# Substitutions in a minibinder against Streptomyces adenylyl-sulfate kinase

An arginine in a loop of Streptomyces adenylyl-sulfate kinase marks one edge of the site addressed by this 82-residue minibinder. Beside it lies a surface of leucines and valines bordered by polar and charged side chains. All structures and binding outcomes described here are predicted from models of the complex, not measured.

Target sequence: MLVRPEQCCCGVTVWLTGSPDAGTSPLAHAVAERLRGAGRRVAVLEAVDVRQTGLTAEVLARNGVIVLVSSTAAPYTDSGEAVRERHGRSGMHFLHVHMTTSTANSDQSEVNGLPYASDLIIRPSTPTTSQPASLLLGLLAEKRFVVGAA

Starting binder sequence: QDEDDDDEDAEALDELFDEVKEEILEEFEKENEDFDTYSTRELFMPLKKIMRDGHLDFSREGLQALLRDFAIRYLKQEEEEQ

Structure prediction before any mutation:
């Protein structure tokens, strides 16, 4: 089966949200190390300025980089949705991954009444990054952003 | 330690980045009388750091395309704010 380099090297922005204690930054770095070991171009960004970070992420993703953005803004806001919309207009792939310790009935990603559903909700079972990293890497593989053939 | 210090690839990227940056700023200044070189230069600095920290190893042609794309999108963003 032939896999073309451009197809295997498509960029994507992964926007990680969660409370400050949720571990978005450690997760981003753990996944980045795994992806770099697999030969991918990866950047880790901290979302200090959502608008500027979104611009930077979009450009990097357009140029074949997997961009992992760590955000400590617990709610995914209109500013984050504007970044998603801008990616969509540019034809760039965007994934929202939310980390939560909540076991409440109304998880943001699973509650379809909210305007901004997550592509993945991670509920860490331990304080380590092992399980969250496996889940995020699984999502990337499912969506075919991780190279599956050499 | 190897991630940030004494990395020959990071130094090579820094030199290439600066060279291409000045090339792109000069081209846009010639083509766009209203081009804000000062503000665009300020935006390239965070990008340079991100690319260095991530060891993003682009060819000269790849970096030219990336910085041109960045400048174009920055101009579009500024138009929306006006």
């Amino acid at each position: 089966m032939l896999v073309r380099p451009e197809q295997c090297c498509c960029g994507v922005t992964v926007w990680l949200t969660g409370s400050p204690d949720a571990g978005t930054s450690p997760l981003a770095h753990a996944v980045a190390e795994r992806l770099r070991g697999a030969g991918r171009r990866v950047a880790v960004l901290e979302a200090v300025d959502v608008r500027q970070t979104g611009l930077t992420a979009e450009v990097l993703a357009r140029n074949g980089v997997i961009v992992l953005v760590s955000s400590t803004a617990a709610p995914y806001t209109d500013s984050g949705e504007a970044v998603r919309e801008r990616h969509g207009r540019s034809g760039m792939h965007f994934l929202h991954v939310h980390m939560t310790t909540s076991t409440a009935n109304s998880d943001q990603s699973e509650v379809n009444g909210l305007p901004y559903a997550s592509d993945l909700i991670i509920r860490p079972s331990t304080p380590t990054t092992s399980q969250p990293a496996s889940l995020l890497l699984g999502l990337l593989a499912e969506k075919r952003f991780v190279v599956g053939a050499a | 330690q190897d991630e940030d210090d004494d990395d020959e690839d990071a130094e090579a990227l820094d030199e290439l980045f600066d060279e291409v940056k000045e090339e792109i700023l000069e081209e846009f200044e010639k083509e766009n009388e209203d081009f804000d070189t000062y503000s665009t230069r300020e935006l390239f600095m965070p990008l340079k750091k991100i690319m260095r920290d991530g060891h993003l190893d682009f060819s000269r042609e790849g970096l030219q395309a990336l910085l041109r794309d960045f400048a174009i999108r920055y101009l579009k963003q500024e138009e929306e704010e006006q």

Binder helix 2 faces target L45, Q52 and L60, and the following loop meets target R41 and V65. Helix 3 runs along target L55 and V59, with charged partners at target R51, E58, R62 and R86. Each candidate is compared with the parent sequence, meaning the best design up to that point. All substitutions are in the binder.

## P46K

For the P46K variant, the predicted affinity improves. P46 in helix 2 has no steady target contact, whereas K46 lies against target Q52 and hydrogen bonds to it. Binder L56, L66 and D69 also gain contacts with target V42, L60 and V59, respectively. Proline cannot donate a backbone hydrogen bond, so its removal may help the helix independently of the lysine contact. This candidate becomes the parent sequence.

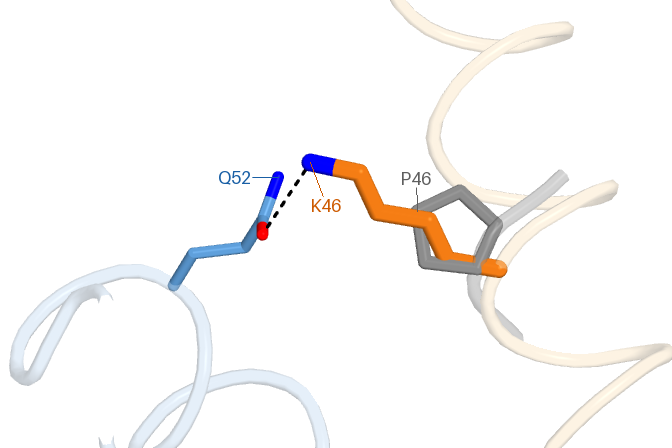
P46K beside target Q52, with the old side chain in gray, the new one in orange and target residues in blue. The close-ups each come from a single predicted structure, whose polar contacts are dashed; the text counts only contacts that most of the models share.

## L56K

Carrying L56K, the binder is predicted to be far weaker than the parent sequence. Loop residue L56 rests against target R41, V42 and V65, but the lysine variant cannot be placed reliably. A positive charge probably suits neither the valines nor the neighboring arginine. L56 is retained.

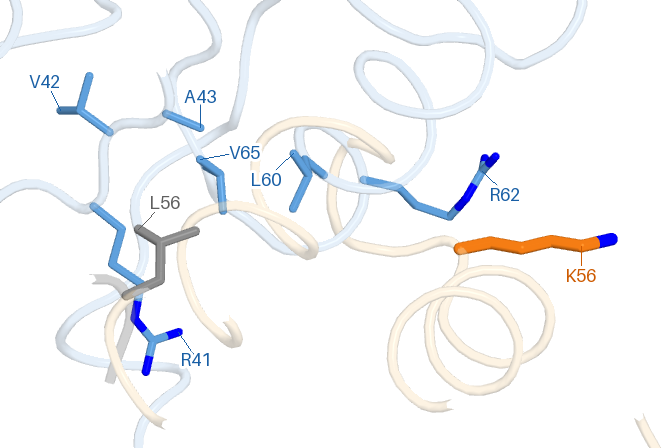
L56K overlaid on the parent pose, near target R41, V42 and V65.

## R73E/Q77Y/E81M

The binder bearing R73E/Q77Y/E81M is expected to engage the target about as tightly as the parent sequence does. In helix 3, R73 pairs with target E58 but sits near the like charge of R62. E73 instead pairs with target R86 and touches L55 as well as V59. Y77 keeps the contact with target R51 and adds L55, while M81 gives up the R51 salt bridge. Binder E80 gains a bridge to target R86, and D69 leaves target V59. Gains and losses may cancel, and the set is not carried forward.

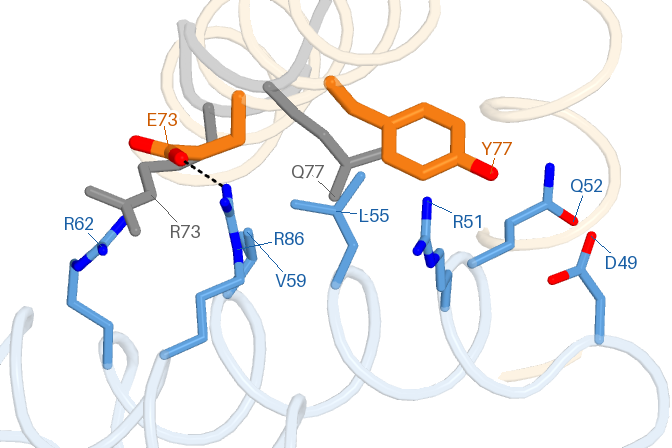
R73E and Q77Y with target R51, L55, V59, R62 and R86.

## E61D/L66K/E81Q

The predicted result for E61D/L66K/E81Q is a large setback, with no dependable binding geometry. In the parent sequence, E61 has no steady target contact, L66 lies against target V59, L60 and N63, and E81 pairs with target R51. Burying a lysine at position 66 is a plausible cost, but these helix 3 substitutions are not separated here. None is kept.

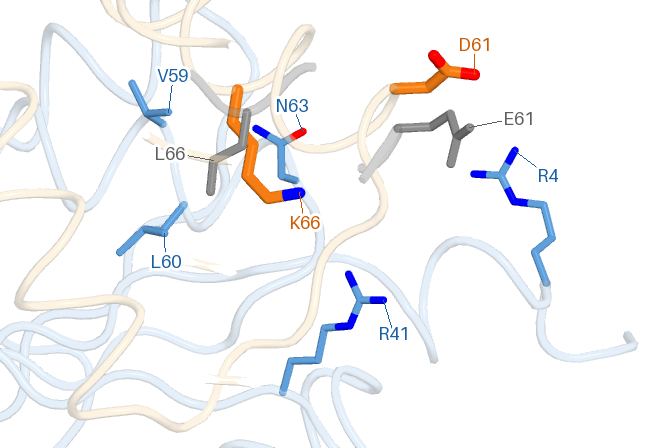
L66K and E61D near target R4, R41, V59, L60 and N63.

## K46T/D53Q/D69T

In this binder, K46T/D53Q/D69T reduces predicted binding. T46 loses the contact with target Q52, and position 53 only grazes target R36 before and after. In helix 3, T69 still touches target V59 but lacks the aspartate's salt bridge to R62 and hydrogen bond to N63. Binder L56 and L66 also lose target V42 and L60, respectively. The missing charge pair may contribute, although no substitution is isolated. The parent sequence stands.

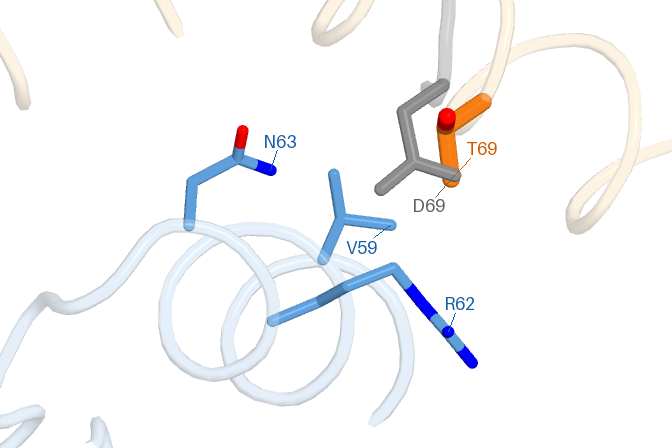
D69T with target V59, R62 and N63.

## L66T

For the L66T variant, the computed affinity declines. Threonine hydrogen bonds to target N63 but no longer reaches V59 or L60. Binder G54 also loses its backbone hydrogen bond to target R36, while L56 and D69 lose target V42 and V59. The new polar interaction apparently does not repay the lost hydrophobic contact, and L66 stays.

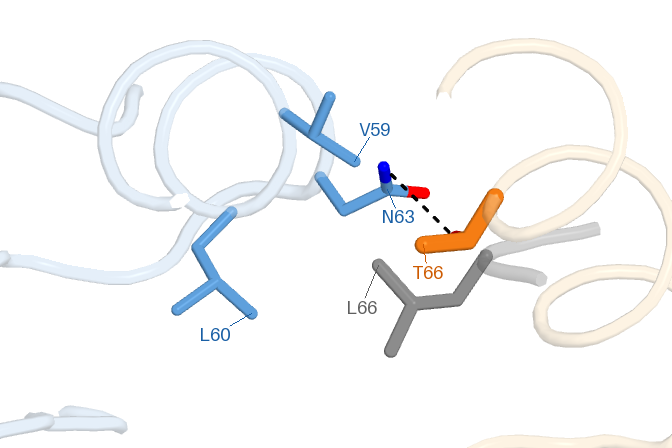
L66T with target V59, L60 and N63.

## L56Y/D57E/F70V

Carrying L56Y/D57E/F70V, the binder is predicted to be much weaker, and its position on the target is uncertain. The set alters L56 beside target V42 and V65, D57 with its backbone hydrogen bond to target R41, and F70 over target L55, T56 and V59. Tyrosine may crowd the loop and valine may leave a gap under helix 3, but their effects cannot be distinguished. The set is dropped.

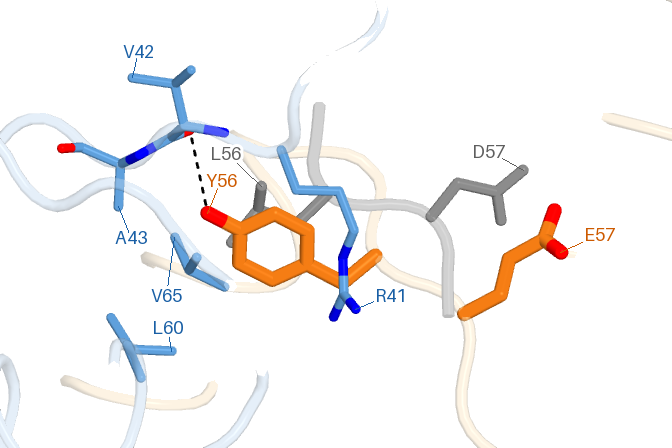
L56Y and D57E near target R41, V42, A43, L60 and V65.

## K46Q

The binder bearing K46Q is modeled to engage the target about as tightly as the parent sequence does. Q46 makes no steady contact with target Q52, and binder R73 loses target V59. The lysine's hydrogen bond therefore seems dispensable, suggesting that the earlier gain owes more to replacing proline with a helix-friendly residue. K46 remains.

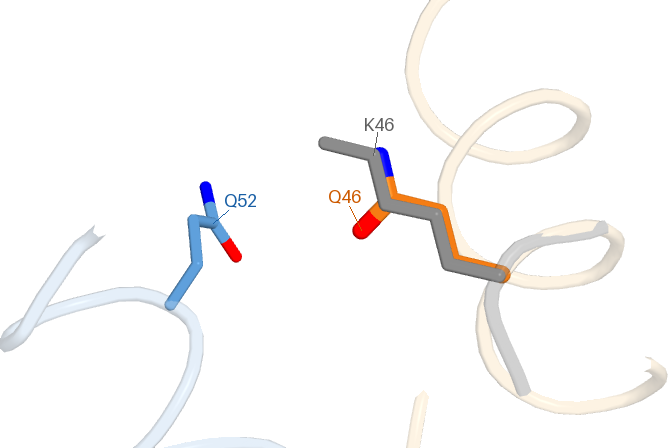
K46Q beside target Q52.

## L43F

The predicted result for L43F is a setback. Both leucine and phenylalanine lie against target Q52 from helix 2, so the ring adds no new partner. Binder R73 loses target V59, but that also occurs with the neutral K46Q. The contacts do not explain the decline, and L43 is kept.

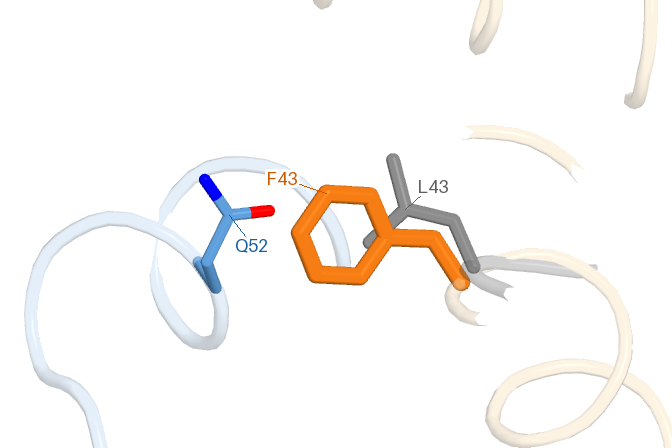
L43F beside target Q52.

## F70I

In this binder, F70I sharply reduces predicted binding. F70 covers target L55, T56 and V59, whereas I70 reaches only V59. Binder R73 gains contact with target E58. Isoleucine branches close to the backbone and probably has the wrong shape to extend toward target L55, despite being hydrophobic. The substitution is discarded.

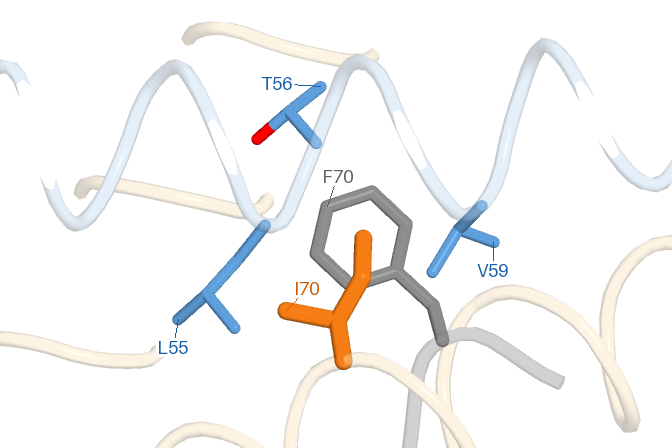
F70I with target L55, T56 and V59.

## G54Y

For the G54Y variant, the predicted affinity falls steeply. G54 in helix 2 hydrogen bonds through its backbone to target R36. Y54 instead meets target A43, L45 and L60, and the binder shifts. Binder L43, L47 and I50 lose target Q52, L60 and L45, respectively, with L47 moving to target L55 and I50 to T56 and V59. The ring appears to gain its contacts by displacing the helix. G54 is retained.

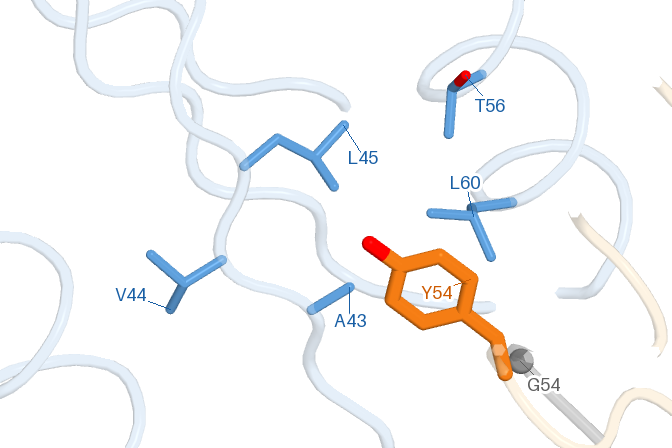
G54Y near target A43, L45, T56 and L60, with the old binder overlaid on the new pose.

## L47H

Carrying L47H, the binder is expected to be far weaker than the parent sequence. L47 in helix 2 contacts target L60, while H47 touches T56 instead. Binder L66 also loses target L60, and R73 loses target V59. A polar ring is probably a poor partner for the target leucine. L47 stays.

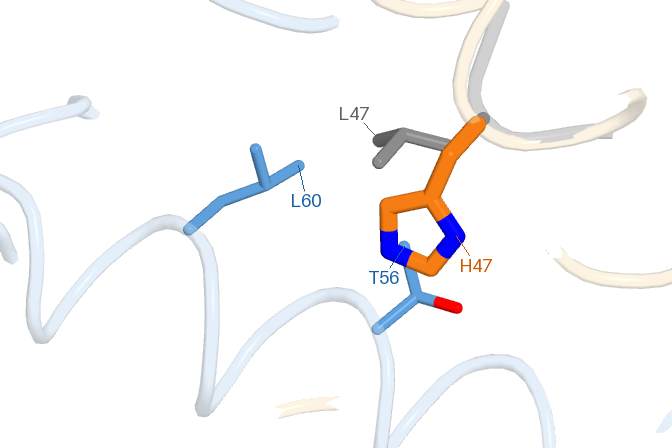
L47H with target T56 and L60.

## E61Y

The binder bearing E61Y is predicted to engage the target much less tightly, with no reliable placement. E61 in helix 3 has no steady target contact, so lost contacts do not explain this result. Its charge might complement the arginine-rich surface or support the binder's own structure. E61 is kept.

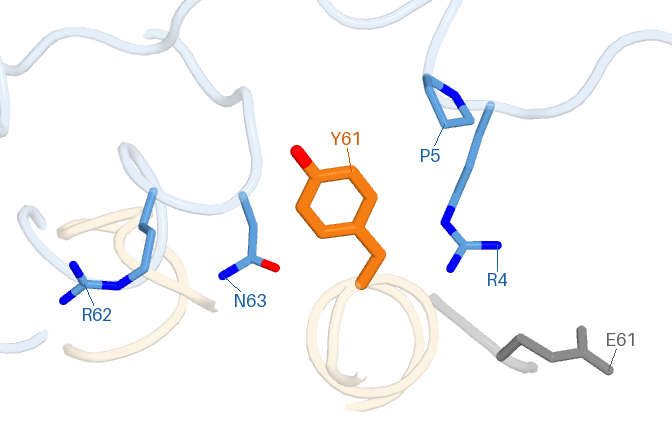
E61Y overlaid on the parent pose, near target R4, P5, R62 and N63.

## F70L/Q77M/E81M

The predicted result for F70L/Q77M/E81M is an improvement. L70 loses target T56 but, unlike isoleucine, keeps both L55 and V59. M77 retains target R51 and adds L55, while M81 loses the R51 salt bridge and only brushes that residue. Binder E80 gains a bridge to target R86. Elsewhere, L56 loses target V42, and L66 loses target L60 and N63.

Hydrophobic coverage of target L55 by positions 70 and 77 may underlie the gain, but no single substitution can be credited. E81M and the E80 bridge also appear in the neutral R73E/Q77Y/E81M candidate. This candidate becomes the parent sequence.

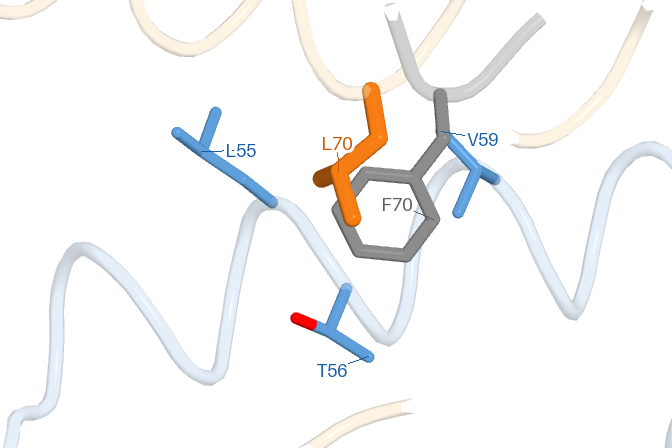
F70L with target L55, T56 and V59.

## E31R/L56I/E79K

In this binder, E31R/L56I/E79K reduces predicted binding. I56 keeps target R41 and V65 and adds A43, and binder L66 regains target N63. Position 31 in helix 1 and position 79 in helix 3 make no steady target contact before or after, so the contacts leave the decline unexplained. The charge reversals may be unfavorable against a basic site, or isoleucine may fit the loop less well. The set is not kept.

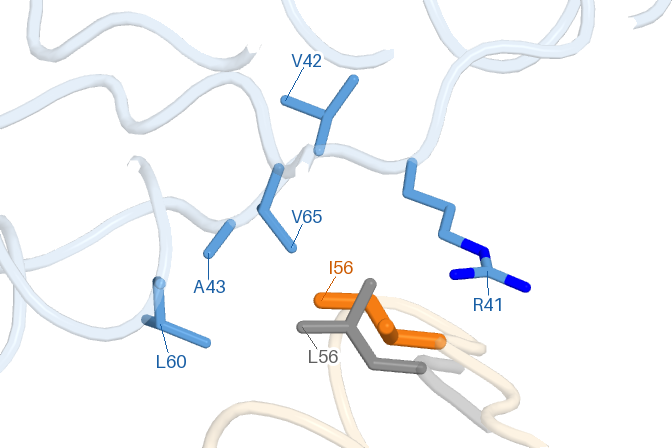
L56I with target R41, V42, A43, L60 and V65.

## G54R

For the G54R variant, the computed affinity drops sharply. G54 only skims target R36 and V42 in the parent sequence, and the arginine variant has no dependable binding geometry. Together with G54Y, this suggests that the position has little room for a large side chain or needs the backbone freedom of glycine. G54 remains.

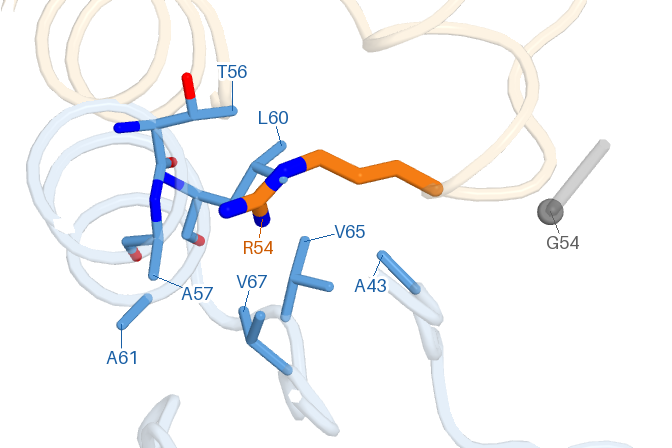
G54R overlaid on the parent pose, near target A43, T56, L60 and V65.

## L47K

Carrying L47K, the binder is predicted to be far weaker than the parent sequence. The lysine replaces the leucine that contacts target L60, and the complex can no longer be modeled with confidence. As with histidine, a polar group seems ill suited to this hydrophobic spot. L47 is retained.

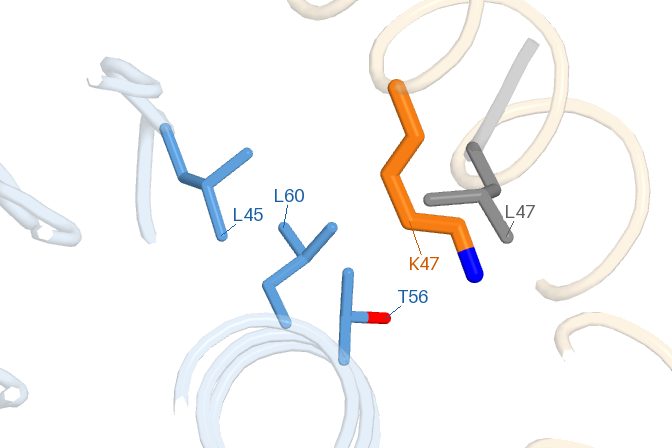
L47K near target L45, T56 and L60.

## F58S

The binder bearing F58S is expected to engage the target much less tightly. Loop residue F58 lies against target R41 and N63, whereas S58 makes no steady contact, although binder M81 gains target R51. An aromatic ring offers a broad face to an arginine side chain, which serine presumably cannot replace. F58 is kept.

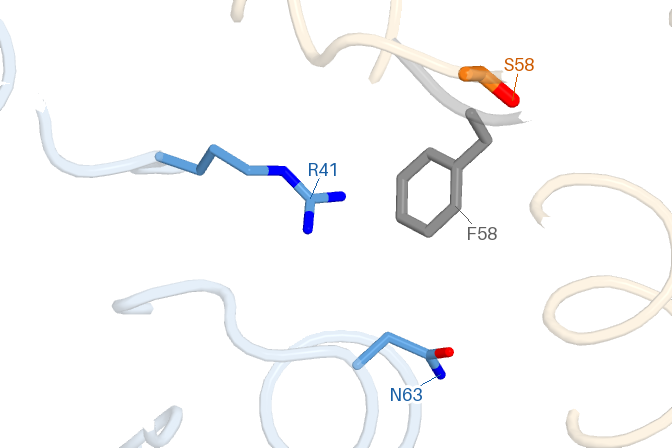
F58S with target R41 and N63.

## The resulting design

The best design carries P46K/F70L/Q77M/E81M. It is predicted to bind far better than the starting binder, with a confidently modeled interface.

Final binder sequence: QDEDDDDEDAEALDELFDEVKEEILEEFEKENEDFDTYSTRELFMKLKKIMRDGHLDFSREGLQALLRDLAIRYLKMEEEMQ

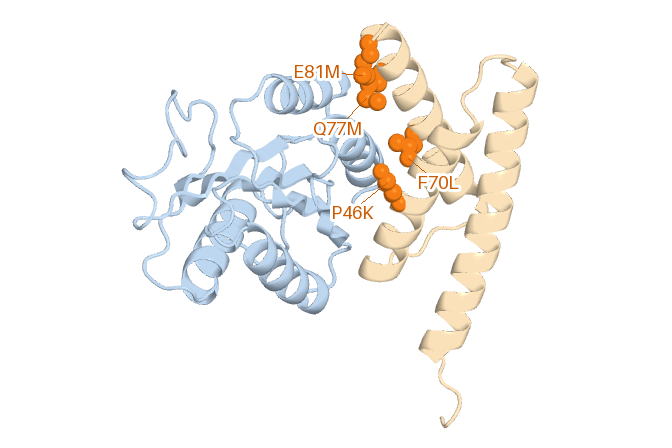
The final complex, with the target in pale blue, the binder in pale orange and side chains that differ from the start as orange spheres.

## What the target favors

The predictions favor hydrophobic side chains over the target's leucines and valines. Binder L47 and I50 meet target L60 and L45, L66 and L70 cover target V59, and L70, Y74 and M77 converge on target L55. Position 70 accommodates phenylalanine or leucine. In the binder loop, the models favor leucine at 56 and an aromatic ring at 58 around target R41, which also hydrogen bonds to the D57 backbone.

At the edges, binder D69, R73 and E80 pair with target R62, E58 and R86, although the pairing of R73 appears replaceable. The predictions also favor leucine at 43, glycine at 54, glutamate at 61, and lysine or glutamine rather than proline at 46.

They disfavor polar or charged residues at 47 and 66, lysine at 56, serine at 58, isoleucine at 70, tyrosine at 61 and large side chains at 54. Added contacts alone are a poor guide, particularly when they come with a displaced helix 2.